The target was a DUF4440 domain-containing protein.

Target sequence: MDADELRRIERARLRALVEKDVVAAELVHADDFRLVTPSGLVWSKEEYLGGIANGEIDYRRFEAVSEIEVLADGALAVLRYRSAIEIAVKGNDSAKLDAWHLDVYAVGDDGMWRVRWSQATAIS

Starting minibinder sequence: MSESEMVDRVARSAREFARLRKRLEAAGVPAEDQRAEIREFARRRGISPEYAEVFLQVFESLGPERLASLPEDAVAANIVMFLALHLRRKRRQ

Co-folded model of the target and the binder:
């Protein structure tokens, strides 16, 4: 897997979250996926994608606004980029956040790359 | 009041609570008095104690240094994230 393909996968992952495409999102998140939010809250895959499906997590914007840096070694890759996030709870006013994202991808036994960990740090 | 109506109220108030927390910290209000003030502010806005605790949990998790340095909207985004997880976990219980 070259770095450009991982960049494409990550951008597609973010689009799936914004578009509420839970089927696509299920395929690209590892079963043991964990998300660490800027305040240190930890979401499981079920909590995160369930929240997307139910509208509890409503991304109005979630995109990389810098180059996605890729460091890959064997079965692991780390992606780092700045993100612009606009998020709401179902139909309510959104709030905006700029963050550093650090995402860890791992290749599964089926040869597919899936995000295993995602961590966001809010930018002042 | 339905849970949906409570959630709407919490979400609409997120920036106000972020602003209040920042003001109390800047004024040097002791931590326990800050918590009491936030709970009272929530009560006056018809926000139940359950959801008042969402605000307090966010503020505790961010800590005073990050609360001071982050823009109000970034603090509000963190409140939205805690609210979302709170609702998700509540439904699973």

All structures and binding outcomes described here were computed, and none was measured in an experiment.

The first mutant carried D8R, in helix 1 of the binder, and was predicted to bind far more weakly than the starting design, which served as the reference. D8 had formed a hydrogen bond with the target's N92. With arginine there, the binder could not be placed reliably on the target, leaving no new contacts to inspect. A longer side chain of opposite charge may have been a poor match for that loop.

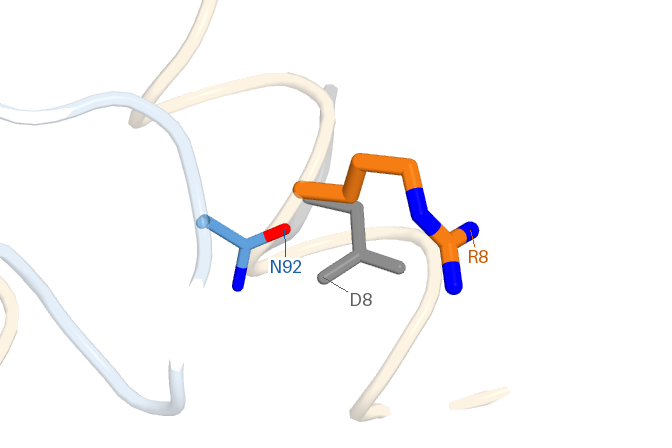
The binder's D8R edit beside target N92, with the old side chain in gray, the new one in orange and the target residue in blue. Here and below, any dashes link polar atoms that lie close in one sampled model; only those that persist from model to model count as bonds in the text.

With F82A, in helix 5, the modelled interaction gained a great deal of strength over the reference. The phenylalanine had rested against the target's S39 and L41, whereas alanine only grazed L41, and the binder's N78 lost its hydrogen bond to the S39 side chain. A gain despite less contact suggested that the ring had crowded this part of the target. F82A was carried forward in the new reference.

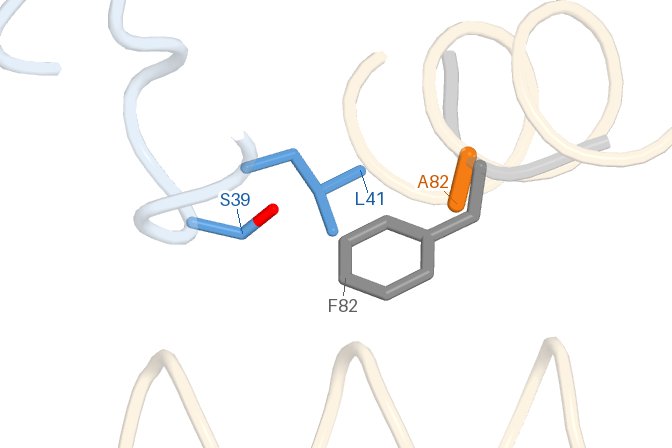
F82A on the binder, shown with target S39 and L41.

After R66G, in helix 4, the binder was expected to bind much more loosely. R66 had made a hydrogen bond to the backbone of the target's A122, and glycine kept no lasting contact. Besides removing a long, charged side chain, the edit may have loosened the helix, since glycine makes a backbone more flexible.

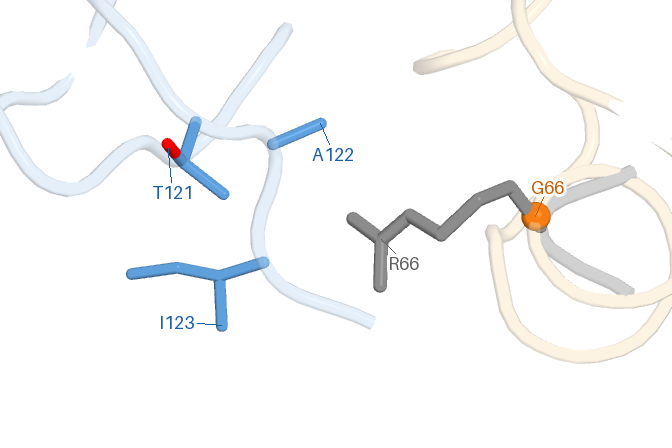
R66G on the binder, near target T121, A122 and I123.

A82M, in helix 5, sharply reduced predicted binding relative to the reference. Methionine restored close contact with the target's L41, which alanine had hardly reached. The binder's M81 also gained contact with target P38, while its R89 stopped lying against target E47. With both methionine and phenylalanine well behind alanine, the likeliest reading was that the helix seated best with a small residue here.

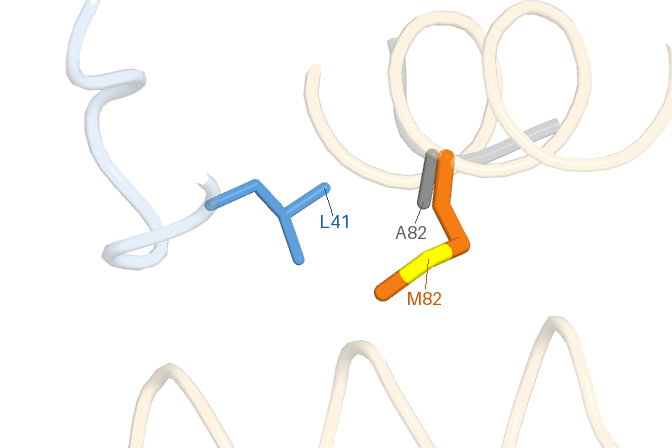
A82M on the binder, next to target L41.

The L70V mutant, edited in the loop before helix 5, lost much of the reference's computed strength. Leucine had lain against the target's A122 and S124, and the shorter valine only brushed them. The binder's N78 regained its hydrogen bond to target S39, but that did not compensate. Valine probably lacked the reach to hold the target's C-terminal stretch.

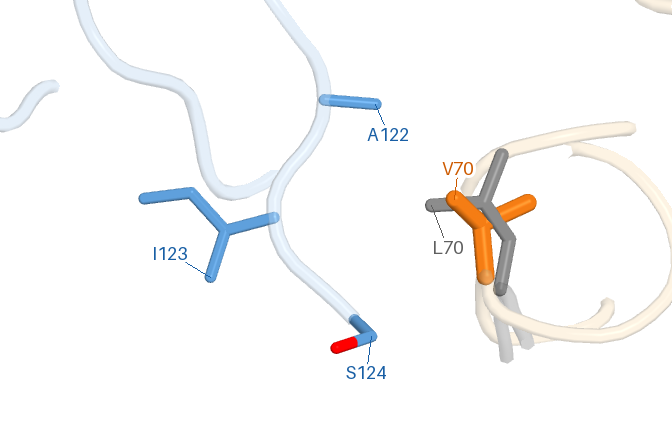
L70V on the binder, with target A122, I123 and S124.

After N78Y, in helix 5, the predicted binding was far looser. Asparagine had sat against the target's S39 and hydrogen-bonded to its backbone. Tyrosine instead met target P38, L97 and A122, and the binder's L62 lost contact with S39. The added aromatic surface appeared to be a poor substitute for a compact amide that could satisfy a backbone group.

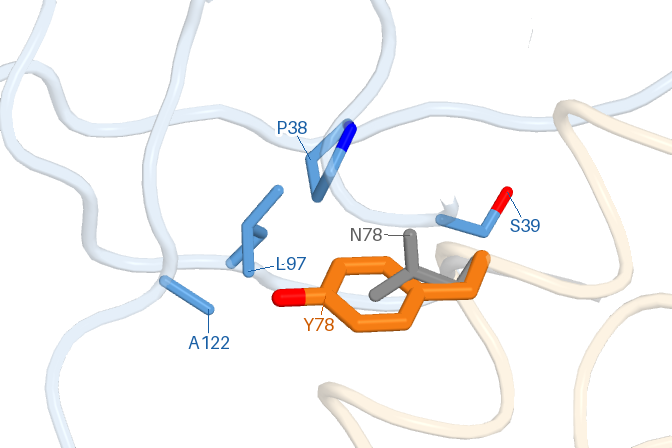
N78Y on the binder, among target P38, S39, L97 and A122.

The effect of L62Q, in helix 3, was a large drop in modelled binding. Glutamine kept leucine's contact with the target's S39 and added a hydrogen bond to the backbone of P38. The binder's N78 and M81 gained contact with P38, but its S61 lost S39 and M81 lost target T37. The new bond may not have repaid the cost of taking a polar side chain out of water.

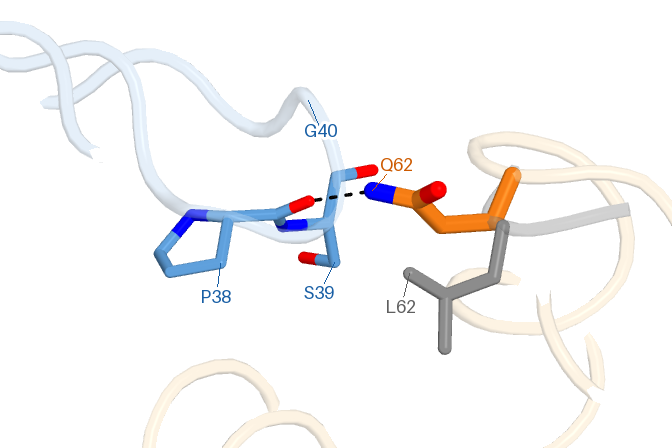
L62Q on the binder, beside target P38, S39 and G40.

The interaction made by the L85M mutant, edited in helix 5, kept roughly the predicted strength of the reference. Like leucine, methionine covered the target's L41 and W43, although neither it nor the binder's R89 now rested against target E47. A flexible hydrophobic chain of similar size seemed to serve this patch equally well. The edit was not carried forward.

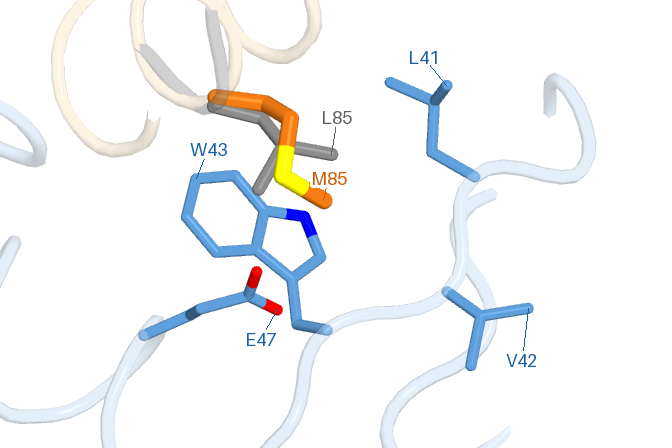
L85M on the binder, with target L41, V42, W43 and E47.

After S61G, in helix 3, the binder was predicted to bind more tightly. Serine had touched the target's S39 and hydrogen-bonded to its backbone, while glycine only skimmed P38 and S39. Elsewhere the binder's Q57, L62 and L70 gained contact with target L41, P38 and I123, respectively, though its N78 no longer nestled against S39. Removing the side chain may have let the surrounding surfaces settle together. The reference now carried both S61G and F82A.

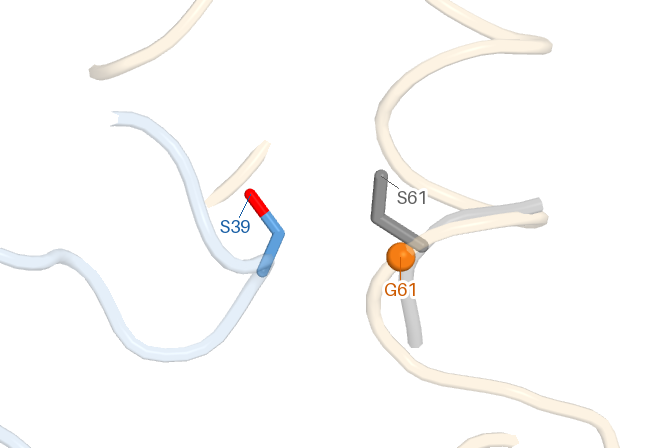
S61G on the binder, next to target S39.

D73Q, near the start of helix 5, greatly reduced computed binding relative to this reference. Aspartate had lain against the target's A95 and hydrogen-bonded to the backbone of K96, whereas glutamine found no consistent partner. The binder's R15 also lost its bond to the backbone of target S94, and its M81 left T37, although binder R88 gained a salt bridge to target E46. The short carboxylate probably offered a geometry that the longer, neutral amide could not reproduce.

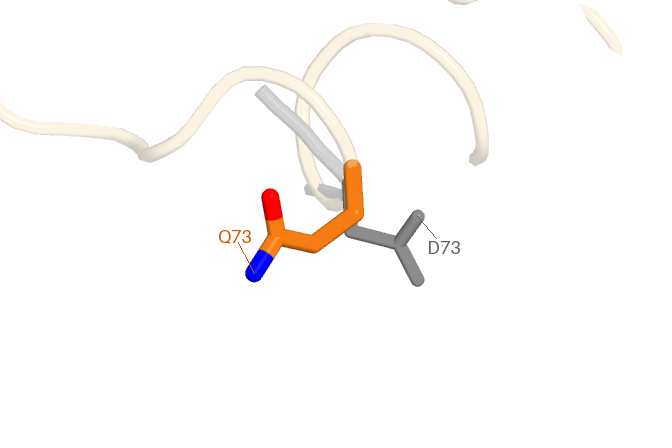
D73Q, with the previous binder superimposed on the new pose and no target residue near enough to show.

With L85F, in helix 5, the modelled interaction lost strength against the reference. Phenylalanine retained leucine's contacts with the target's L41 and W43 and added V42, but the binder's N78 lost its hydrogen bond to the backbone of target S39. Since methionine had been tolerated, the ring's width and rigidity were plausible causes, perhaps by nudging the helix out of position.

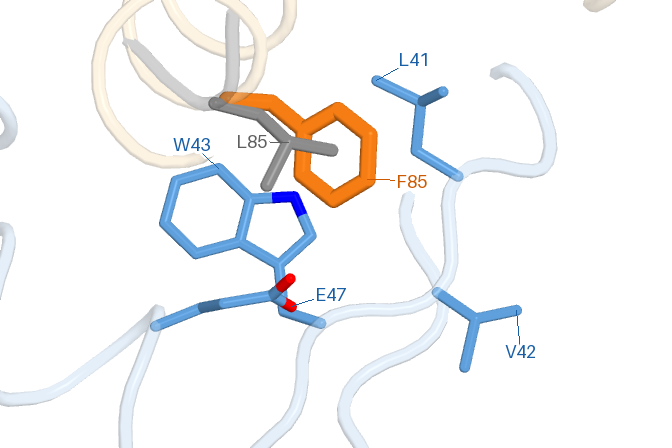
L85F on the binder, shown with target L41, V42, W43 and E47.

After L87K, also in helix 5, the binder was expected to hold the target more loosely. Leucine had made only glancing contact with the target's E56 and V89, and lysine formed no lasting contact, even with the acidic E56. The binder's D8 and A11 lost target N92, and its V80 lost A88, while binder R88 gained a salt bridge to target E46. Leucine may have mattered mainly by supporting the binder's own packing.

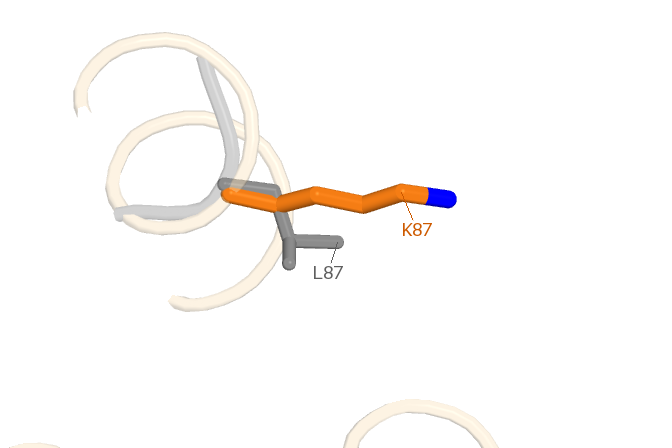
L87K, with the previous binder overlaid on the new pose and no target residue within drawing distance.

What A84Y, in helix 5, did to predicted binding was essentially nothing. Alanine had sat against the target's W43, and tyrosine lay against E56 instead. The binder's D8 and A11 lost target N92, and its A77 lost A95. In exchange, binder D8 and R12 reached target K90, and binder R15 formed a salt bridge with target D93. Gains and losses apparently balanced, and the reference kept alanine.

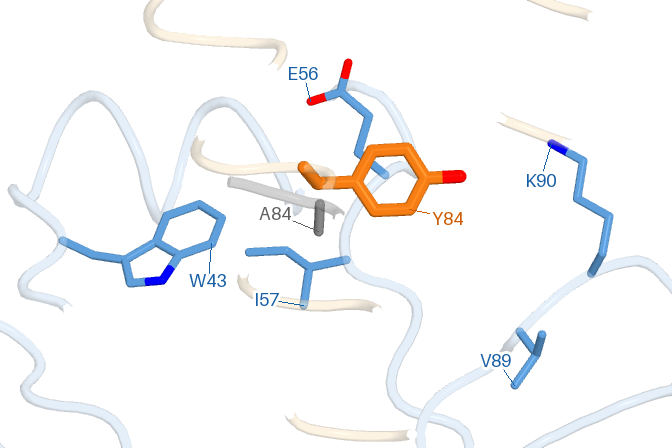
A84Y on the binder, among target W43, E56, I57, V89 and K90.

The interaction made by the A84L mutant was computed to be far weaker than that of the reference. Leucine exchanged alanine's contact with the target's W43 for E56 and V89, and helix 1 of the binder lost its contacts with target N92 and S94. Binder S69, V80 and M81 gained contacts with target S124, V89 and W43, respectively. Size alone could not explain the drop, because tyrosine had been tolerated. The difference may have been that tyrosine allowed helix 1 to find replacement partners.

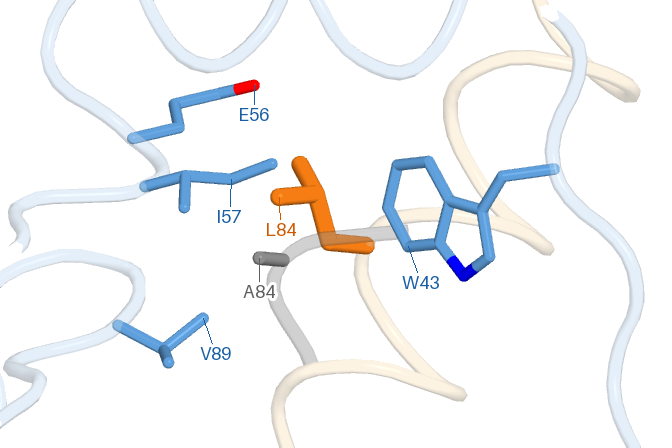
A84L on the binder, with target W43, E56, I57 and V89.

After D8E, in helix 1, the binder was predicted to bind much as before. Aspartate's hydrogen bond to the target's N92 gave way to a faint contact, and the binder's V7 came to rest against target V89. Set beside D8R, this suggested that keeping an acidic residue mattered more than that particular bond. The reference retained D8.

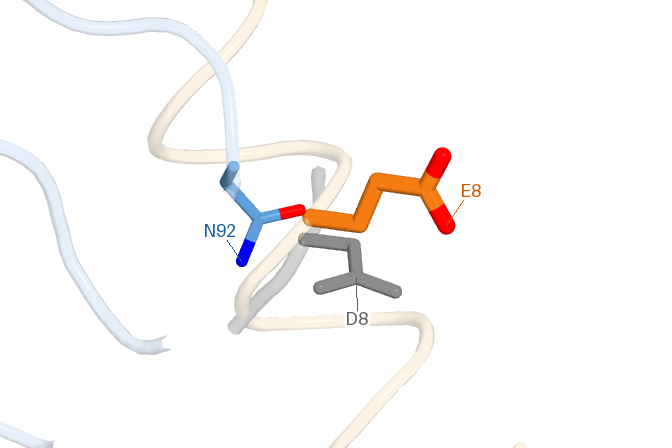
D8E on the binder, beside target N92.

L70Y, in the loop before helix 5, cut modelled binding steeply. Leucine had spanned the target's A122, I123 and S124. Tyrosine kept A122 and S124 and hydrogen-bonded to the A122 backbone, but gave up I123. The backbone hydrogen bond between binder A74 and target K96 also disappeared, as did the salt bridge between binder R92 and target E47. Together with L70V, this pointed to a site that suited leucine's particular size and shape.

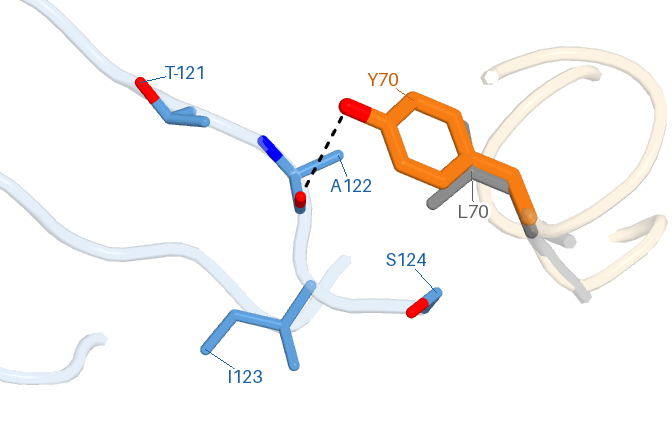
L70Y on the binder, along target T121, A122, I123 and S124.

With N78W, in helix 5, the predicted interaction fell short of the reference in strength. Tryptophan kept asparagine's contact with the target's P38 and added T37, L97 and A120, but lost the hydrogen bond to the S39 backbone. The binder's D8 left target N92 for a salt bridge with K90, its A11 switched from N92 to V89, and its A77 lost target A95. As with tyrosine, a broad ring seemed unable to replace the small polar side chain.

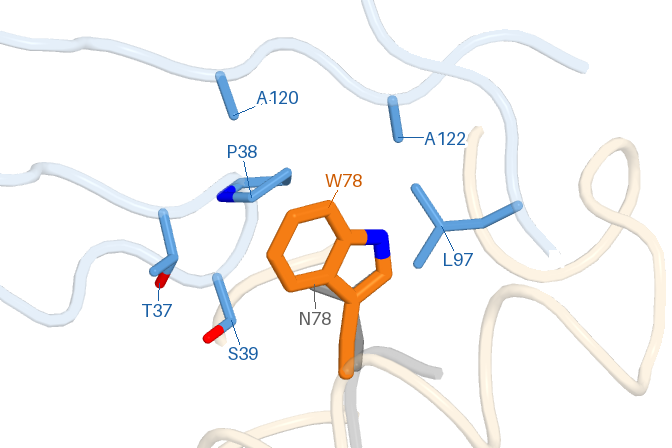
N78W on the binder, among target T37, P38, S39, L97, A120 and A122.

After R66Y, in helix 4, the binder was expected to bind less tightly. In this reference, arginine lay only lightly against the target's T121 and A122. Tyrosine made a hydrogen bond to the A122 backbone, while the backbone bond between binder A74 and target K96 was lost. Bonding to A122 was therefore apparently not enough, and the direct contacts did not explain arginine's advantage.

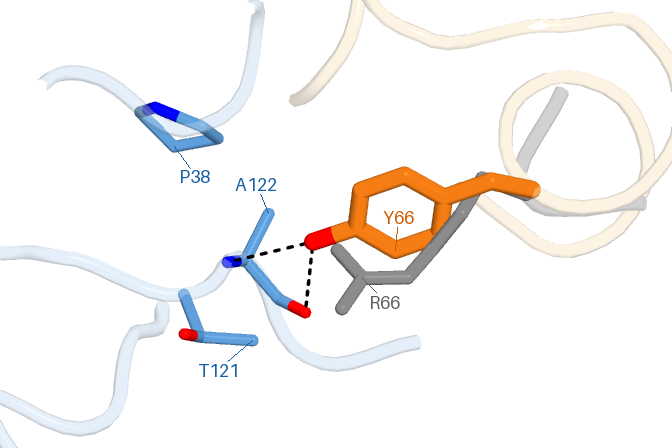
R66Y on the binder, near target P38, T121 and A122.

G61L, in helix 3, reduced computed binding relative to the reference. Where glycine had scarcely met the target's P38 and S39, leucine pressed against S39 and L41. Binder S69, A77 and N78 gained contacts with target S124, L97 and S39, respectively, but binder L62 and N78 both lost P38. With serine also behind glycine, a side chain here probably obstructed a close approach to P38.

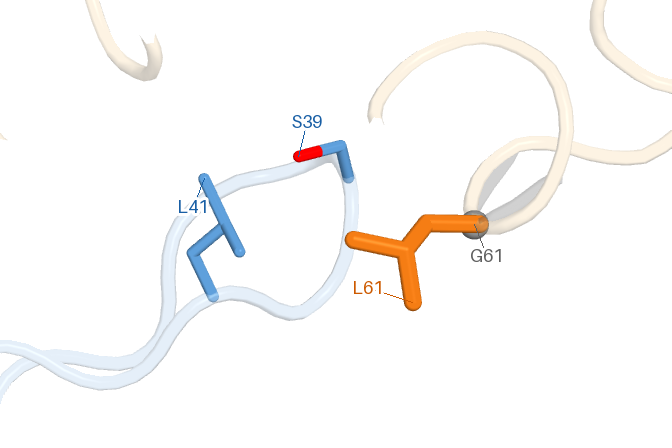
G61L on the binder, beside target S39 and L41.

The best design overall was the starting binder with S61G and F82A. It was predicted to bind far more strongly than the start, and its interface was modelled with confidence.

Final sequence: MSESEMVDRVARSAREFARLRKRLEAAGVPAEDQRAEIREFARRRGISPEYAEVFLQVFEGLGPERLASLPEDAVAANIVMALALHLRRKRRQ

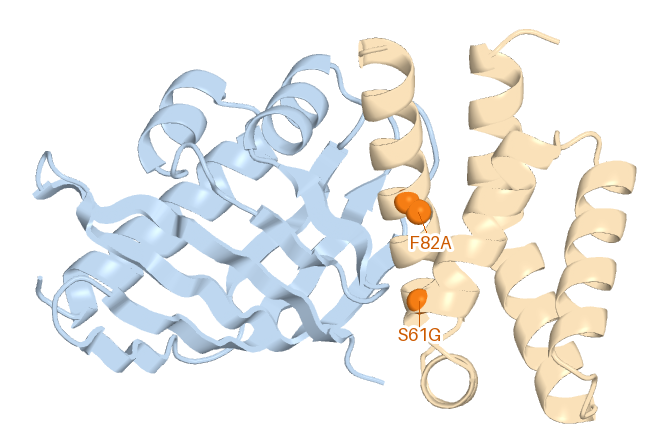
The whole final complex, with the target in pale blue, the binder in pale orange and the side chains that differ from the start as orange spheres.

The predictions favored a binder whose helix 5 carried most of the interface, with little bulk at positions 61 and 82, facing the target's P38 to L41 stretch. Glycine did best at 61 and alanine at 82, even though larger residues made more direct contact. Aliphatic side chains suited binder position 62 against target P38 and S39, position 70 against A122 to S124, and position 85 against L41 and W43. Leucine served at each, and methionine was an equal alternative at 85.

Short polar side chains were favored where the binder's D73 and N78 met the target backbone at K96 and S39. The predictions also preferred an acidic residue at binder position 8, arginine at 66, leucine at 87, and alanine or tyrosine at 84. The binder's R89, R91 and R92 formed salt bridges with the target's acidic group of E46, E47 and E56, although no mutant tested them directly.

The choices to avoid, by these predictions, were bulk at 61 or 82, aromatic rings at 66, 70, 78 or 85, and a positive charge at 8 or 87. Glutamine at 62 or 73, glycine at 66, valine at 70 and leucine at 84 were also disfavored. An added contact or hydrogen bond was a poor guide on its own, since it often came with losses elsewhere in the modelled interface.